# Reshaping a minibinder against Cas2

The target, CRISPR-associated endoribonuclease Cas2: MKTRRRRYLVAYDIREPGRLRRICKLMEAHGERLQYSVFICDLNRSELIHLRAAGEKIMNLAVDSVVIVDLGEIGEDRFIFVGHHEDLPTRGPQIV

The starting binder, 63 residues long: GPPPRFAEIRIDPETGRVEKFYPDDPDGPPYLEINRDADGTIHIFDLLDPAAVAAAERFRAAQ

The two are predicted to dock like this:
Amino acid sequence: MKTRRRRYLVAYDIREPGRLRRICKLMEAHGERLQYSVFICDLNRSELIHLRAAGEKIMNLAVDSVVIVDLGEIGEDRFIFVGHHEDLPTRGPQIV
Amino acid sequence: GPPPRFAEIRIDPETGRVEKFYPDDPDGPPYLEINRDADGTIHIFDLLDPAAVAAAERFRAAQ
Repeated sequence: MKTRRRRYLVAYDIREPGRLRRICKLMEAHGERLQYSVFICDLNRSELIHLRAAGEKIMNLAVDSVVIVDLGEIGEDRFIFVGHHEDLPTRGPQIV
Repeated sequence: GPPPRFAEIRIDPETGRVEKFYPDDPDGPPYLEINRDADGTIHIFDLLDPAAVAAAERFRAAQ
């Protein structure tokens, strides 16, 4: 009896480059990048709890932030990108 | 005072709109806006692009 996977949008803002790299690596293990610091993760409840716990061990919760939006059942969701979204943010050194 | 946790990411509880702000300018304009329309389509506006700013304004006006 496995719990169903649901689709989550995860957006974050991590203030320190080392923590940012670790969060990005964690997110890449659980989902696909849509935009800088924005991921889609298809997770069951166990996987969501694990992702949150692992993220909290990396984050400095006093200054970092994360939002998780439950998008519902996994389906043919449509995403419309408006603007030039390849380079976010572009105001400083970029990790290539 | 409340932590500035949502100063970098804000969610409008009535619309569900997600806005992302620069970490060092949380009182400035957002650089990313994410909206869900009535059909469930997710619109991701890159607000560094003036055309996307105009499109986001039209989206909000149509709601």

The site includes exposed strands of Cas2. At the outset, the binder's fourth strand pairs with target R78, I80 and V82, while its first strand lies near target D13, R15 and V67. Every structure and outcome here is computed, and none is measured.

Each mutant is compared with the parent, the best design up to that point. Residues belong to the binder unless marked as target or Cas2.

## Y22->L/L48->N

Q: Loop residue Y22 rests against target R91, and L48 grazes target T90 and R91. What happens with leucine and asparagine in their places?

A: The change is computed to be neutral, so the parent stays. Neither new residue keeps a steady target contact, suggesting that these loop contacts contribute little.

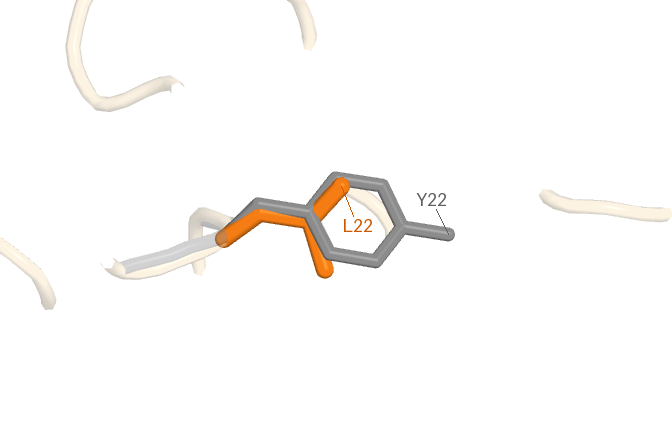
Y22->L, with the old binder overlaid on the new pose, the old side chain gray and the new orange; target residues, blue in other close-ups, are too distant to draw. In every panel, a dashed line is a polar contact in that particular model; the text counts only contacts that most of the models share.

## E8->Q/K20->R

Q: In the first strand, E8 forms a salt bridge with target R15 but sits near the like-charged target D13. In the second, K20 brushes target Y12 and Y36 through V38. How do glutamine and arginine compare?

A: Together they are computed to make little difference and are not kept. Q8 loses the salt bridge, while R20 hydrogen-bonds to the backbone of target Y36. D46 also loses contact with target H84, so gains and losses may cancel.

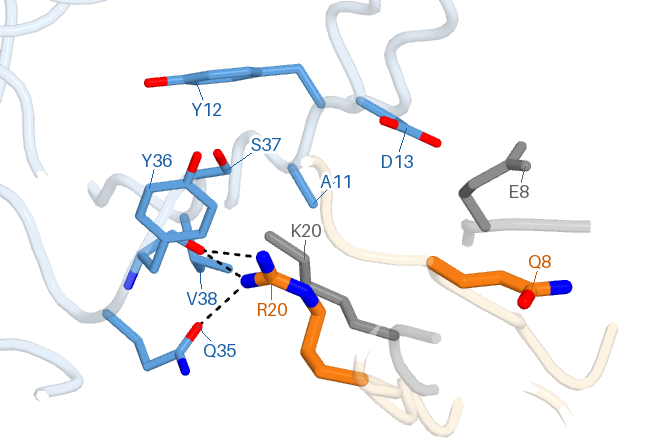
E8->Q/K20->R with target D13, Y36 and V38.

## I34->V/I44->M

Q: Third-strand I34 contacts target L9 and V38, and fourth-strand I44 contacts target L34 and F81. What follows from a smaller valine and a more flexible methionine?

A: This pair is computed to be unfavorable. No reliable bound arrangement emerges, so contacts cannot explain the result, though side-chain shape may matter on this hydrophobic patch.

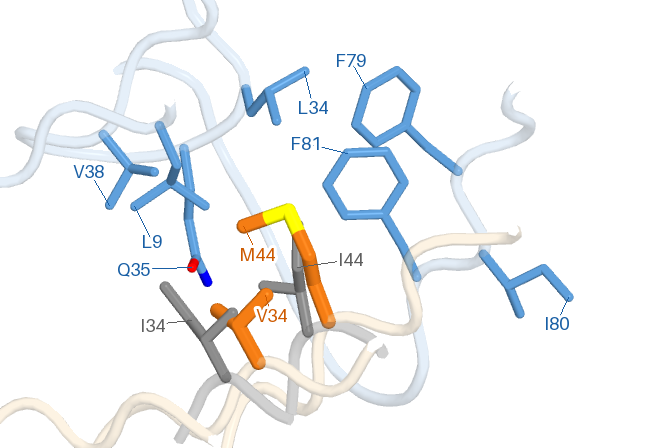
I34->V/I44->M among target L9, L34, V38 and F81.

## E8->Q/I42->R

Q: E8, the partner of target R15, again becomes glutamine. I42, which lies against target F79 within the strand pairing, becomes arginine. What is the effect?

A: The mutant is computed to be unfavorable, and its placement on Cas2 is uncertain. Since E8->Q is tolerated alongside K20->R, the likelier cause is arginine's charge in hydrophobic surroundings.

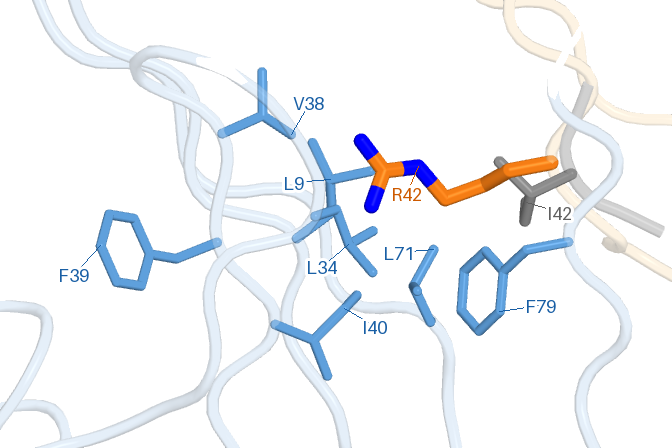
I42->R, overlaid on the parent's pose, with target L9, L71 and F79.

## F45->L/A52->P

Q: F45 in the fourth strand and A52 in the helix both touch target V82. How do leucine and proline fare there?

A: They are computed to be unfavorable, leaving no dependable model of the complex. Proline may disturb the helix, or leucine may cover target V82 less well.

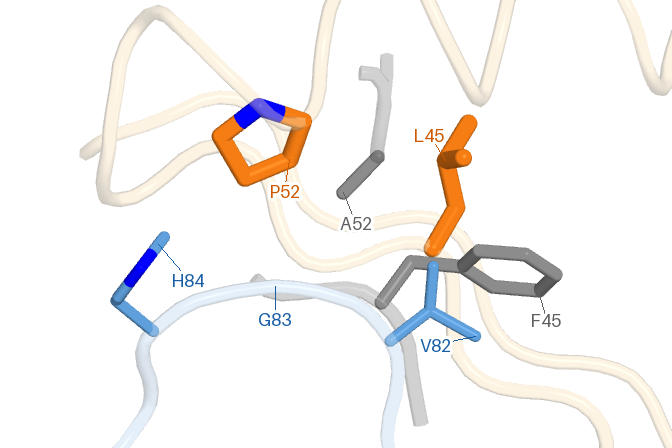
F45->L/A52->P, placed on the parent's pose, with target V82, G83 and H84.

## P23->A/I42->L

Q: Loop residue P23 leans on target R15, and I42 on target F79. What if they become alanine and leucine?

A: The computed effect is unfavorable, and the binder cannot be placed with confidence. A looser loop or altered branching at position 42 could be responsible.

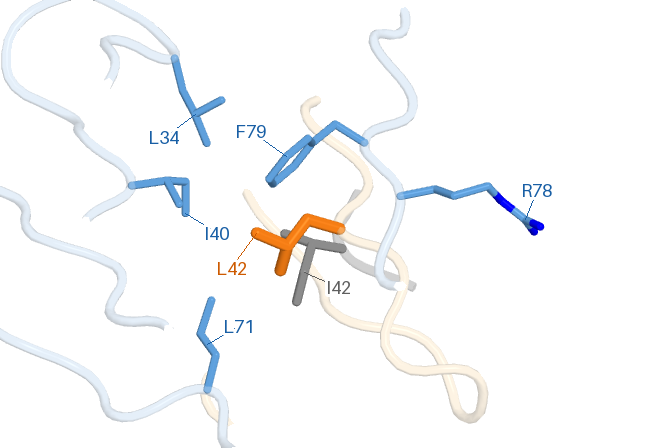
I42->L with target L34, L71 and F79.

## I9->L/D46->N

Q: First-strand I9 touches target A11, Y12 and V67. D46 hydrogen-bonds to the backbone of target V82, H84 and H85. What do leucine and asparagine change?

A: The mutant is computed to be about level with the parent, which remains. L9 lets go of target Y12 and N46 of target H85, while L48 gains target P89. The charge at position 46 appears dispensable.

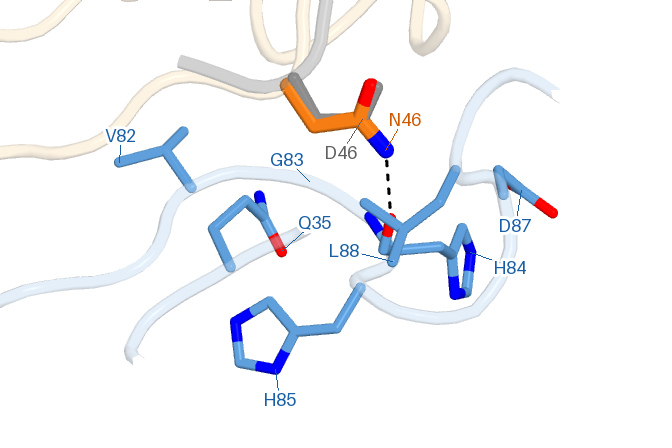
D46->N beside target V82 through H85.

## D46->T/A52->L

Q: D46 runs along target V82 through H85, and A52 meets target V82. What comes of placing threonine and leucine here?

A: The combination is computed to be unfavorable. With no trustworthy pose, the reason is a guess: branched threonine or bulkier leucine may crowd the area around target V82.

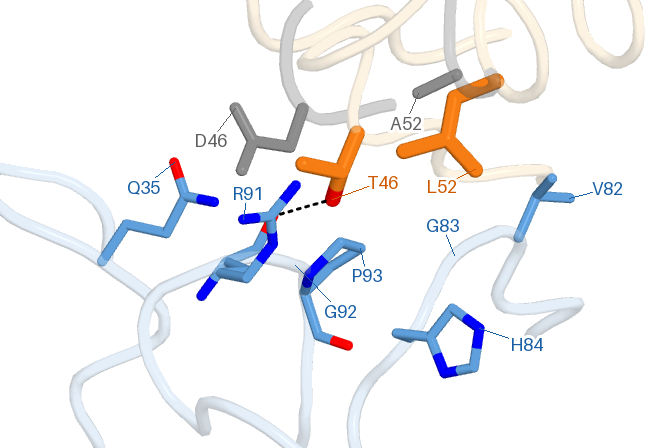
D46->T/A52->L with target V82, G83 and H84.

## H43->Y/I44->V

Q: In the fourth strand, H43 touches target I80, and I44 touches target L34 and F81. How does Cas2 receive tyrosine and valine?

A: The swap is computed to be roughly neutral and is set aside. Y43 still meets target I80. V44 loses target L34 but retains target F81 and its backbone hydrogen bonds, perhaps because valine shares isoleucine's strand-favoring beta branch.

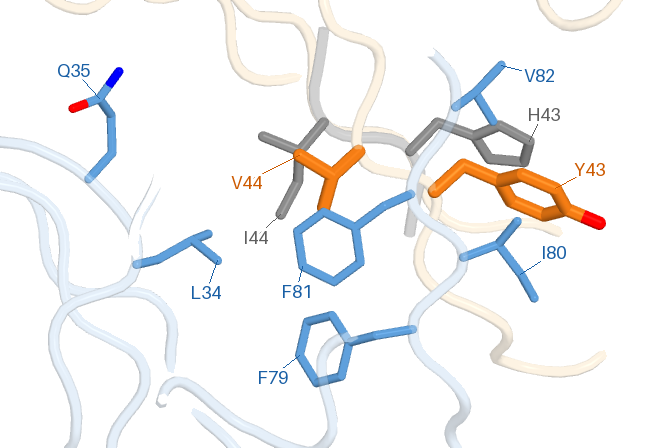
H43->Y/I44->V with target L34, I80 and F81.

## I11->L/K20->V

Q: Loop residue I11 sits against target V67, while K20 only skims target Y12 and Y36 through V38. What happens with leucine at 11 and valine at 20?

A: This mutant is computed to be strongly favorable and becomes the parent. The binder shifts: V20 takes over target V67, L11 has no steady contact, and F6 gains target R52, M59 and V66. E8 moves away from target D13, and I9 leaves target A11 and Y12. New hydrophobic packing and less repulsion plausibly explain the gain, which cannot be assigned to either mutation alone.

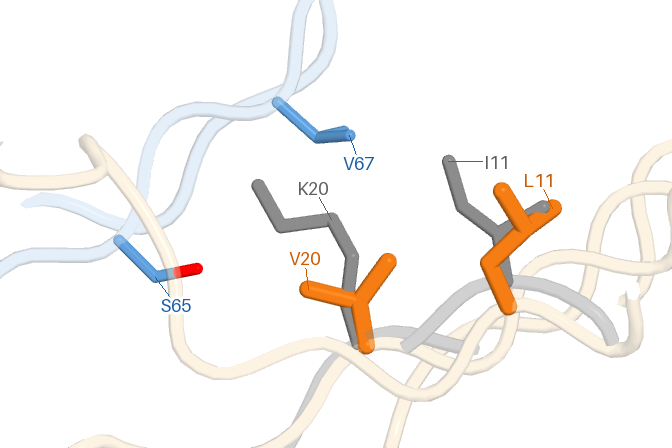
I11->L/K20->V, with the old binder overlaid on the new pose, near target S65 and V67.

## I42->V/I44->R

Q: I42 now contacts target L71 and F79, and I44 contacts target L9 and F81. What do valine and arginine do in their places?

A: They are computed to be strongly unfavorable, with no credible docking. Burying arginine's charge among nonpolar residues is probably costly, and valine may fill its space less well.

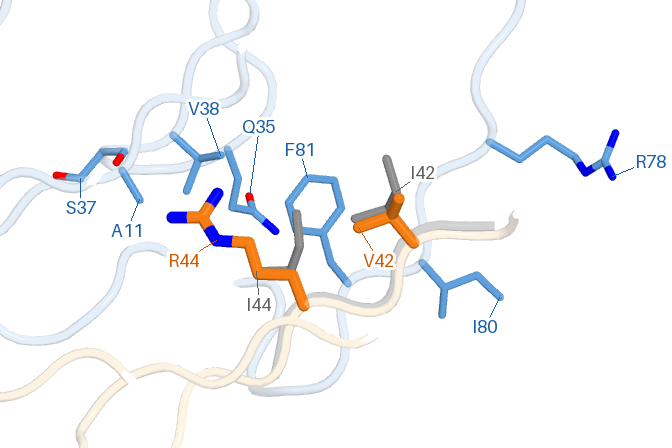
I42->V/I44->R, superposed on the parent's pose, with target V38, I80 and F81.

## A7->S/I9->Y

Q: In the first strand, A7 touches target S65 and pairs with the backbone of target V66, while I9 grazes target V67. How do serine and tyrosine perform?

A: The pair is computed to be favorable, and both are carried forward. Y9 settles against target V67, whereas S7 only brushes target V66 and V67. The ring's packing may outweigh the lost backbone bond, but the contacts give no clear explanation.

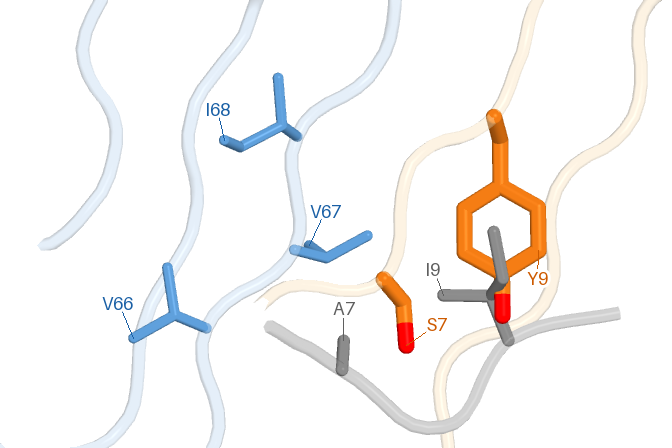
A7->S/I9->Y, with the old binder overlaid on the new pose, beside target V66, V67 and I68.

## F21->P/F45->Y

Q: Loop residue F21 lightly touches target S65, and F45 covers target V82. What results from proline and tyrosine?

A: The result is computed to be unfavorable. Both positions keep their contacts, but Y22 leaves target D13 and D24 loses its salt bridge with target R15. Proline may reshape that loop, although a cost from tyrosine cannot be excluded.

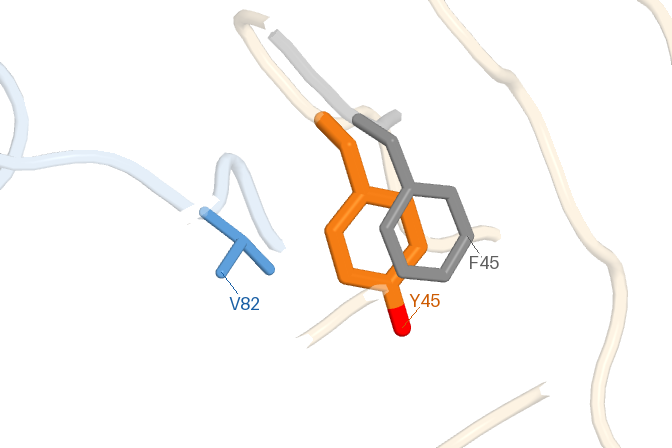
F45->Y beside target V82.

## F6->A/I34->V

Q: First-strand F6 nestles among target R52, G55, M59, V66 and I68, while I34 just reaches target L9 and V69. What if they shrink to alanine and valine?

A: Trimming both is computed to be unfavorable. A6 merely grazes target L61, and V34 has no steady contact. Emptying the ring's largely nonpolar pocket is a likely cost, though I34->V may contribute.

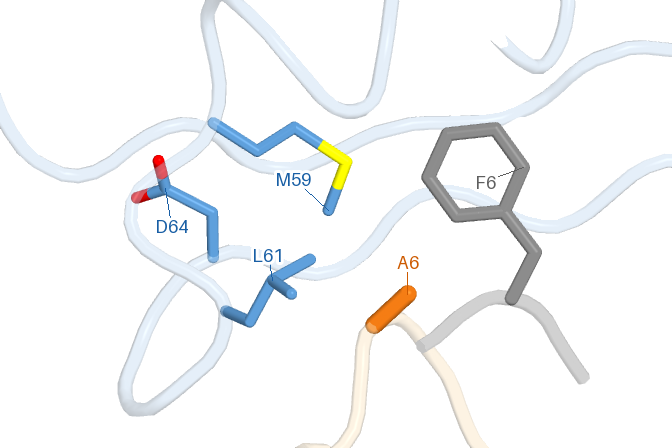
F6->A, with the old binder overlaid on the new pose, near target M59, L61 and D64.

## Y9->E/Y22->S

Q: Y9 lies against target V67, and Y22 against target D13. How does the binder respond to glutamate and serine?

A: The exchange is computed to be favorable, making this the parent. E9 keeps target V67 and forms backbone hydrogen bonds with target I68 and D70. S22 has no steady contact, and V18 and P23 lose some packing, but R5 gains target A62 and V63. The benefit may come from better strand pairing, which need not depend on glutamate's charge.

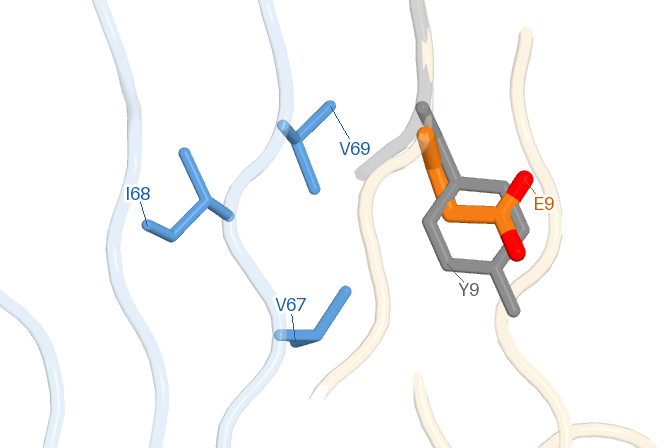
Y9->E alongside target V67, I68 and V69.

## V18->W/D49->S

Q: Second-strand V18 skims target V69. Loop residue D49 touches target G83 and hydrogen-bonds to the backbone of target H84. What do tryptophan and serine bring?

A: Their computed effect is strongly unfavorable. W18 does rest on target V69, but S49 loses the hydrogen bond and R5 slips off target L61. The missing bond, tryptophan's bulk or both may be to blame.

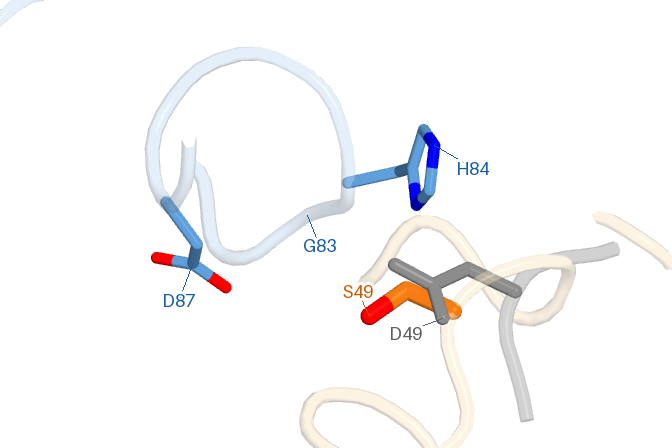
D49->S with target G83, H84 and D87.

## R5->M/G40->Q

Q: Loop residue R5 lies along target L61 through V63 and hydrogen-bonds to the backbone of target V63, D64 and V66, near the like-charged target R15. Fourth-strand G40 brushes target D77 and R78. What about methionine and glutamine?

A: The mutant is computed to be strongly unfavorable, and the parent stands. Q40 gains a backbone bond with target R78, but M5, now against target E56 and L61, makes none of arginine's hydrogen bonds. F6 loses target G55 and M59, and S7 loses a backbone bond with target I68, suggesting that the first strand loosens.

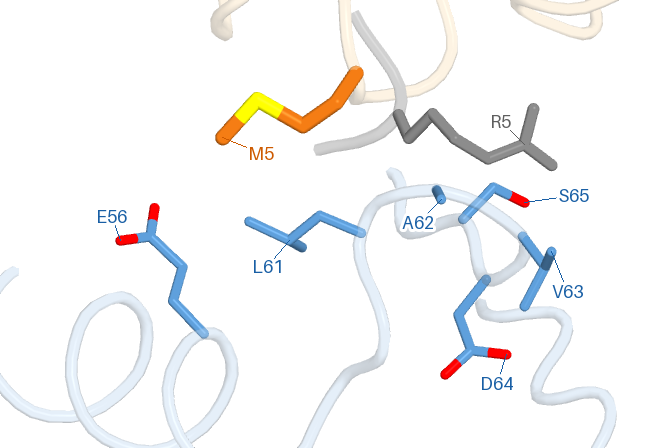
R5->M with target E56 and L61 through S65.

## What Cas2 wants from a binder

The best design carries A7->S/I9->E/I11->L/K20->V/Y22->S: GPPPRFSEERLDPETGRVEVFSPDDPDGPPYLEINRDADGTIHIFDLLDPAAVAAAERFRAAQ

It is computed to be far more favorable than the start, with a confidently predicted interface.

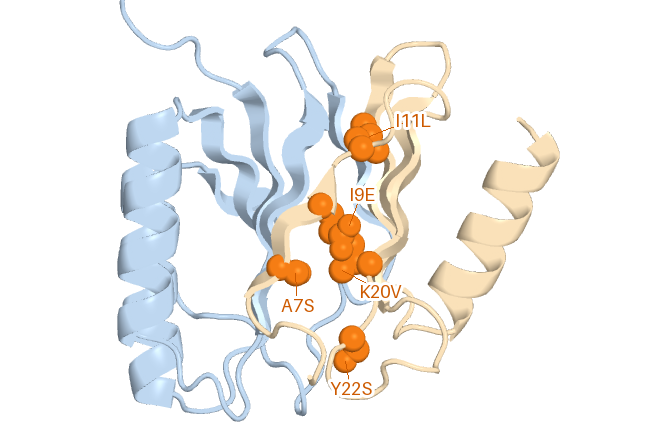
The whole final complex, with Cas2 pale blue, the binder pale orange and side chains that differ from the start as orange spheres.

The predictions favor backbone pairing along two Cas2 strands. Binder R5, S7, E9 and L11 pair with target V66, I68 and D70, while binder I42, I44 and D46 pair with target R78, I80 and V82.

Around this framework, they favor well-fitted hydrophobic side chains: phenylalanine at 6 beside target M59, valine at 20 on target V67, and isoleucines at 34, 42 and 44 over target L9, F79 and F81. Valine is tolerated at 44 in the starting design. F45 and a small A52 cover target V82. Polar groups suit the margins, with R5 and D49 bonding to target loop backbones, and E8, D24 and R36 forming salt bridges with target R52, R15 and D77, respectively.

The predictions disfavor mutants that put arginine at 42 or 44, otherwise replace I42, shrink F6 or I34, replace F45 or A52, put proline at 21, or remove the hydrogen bonds of R5 or D49. Because every mutant carries two mutations, each of these single-position preferences remains an inference.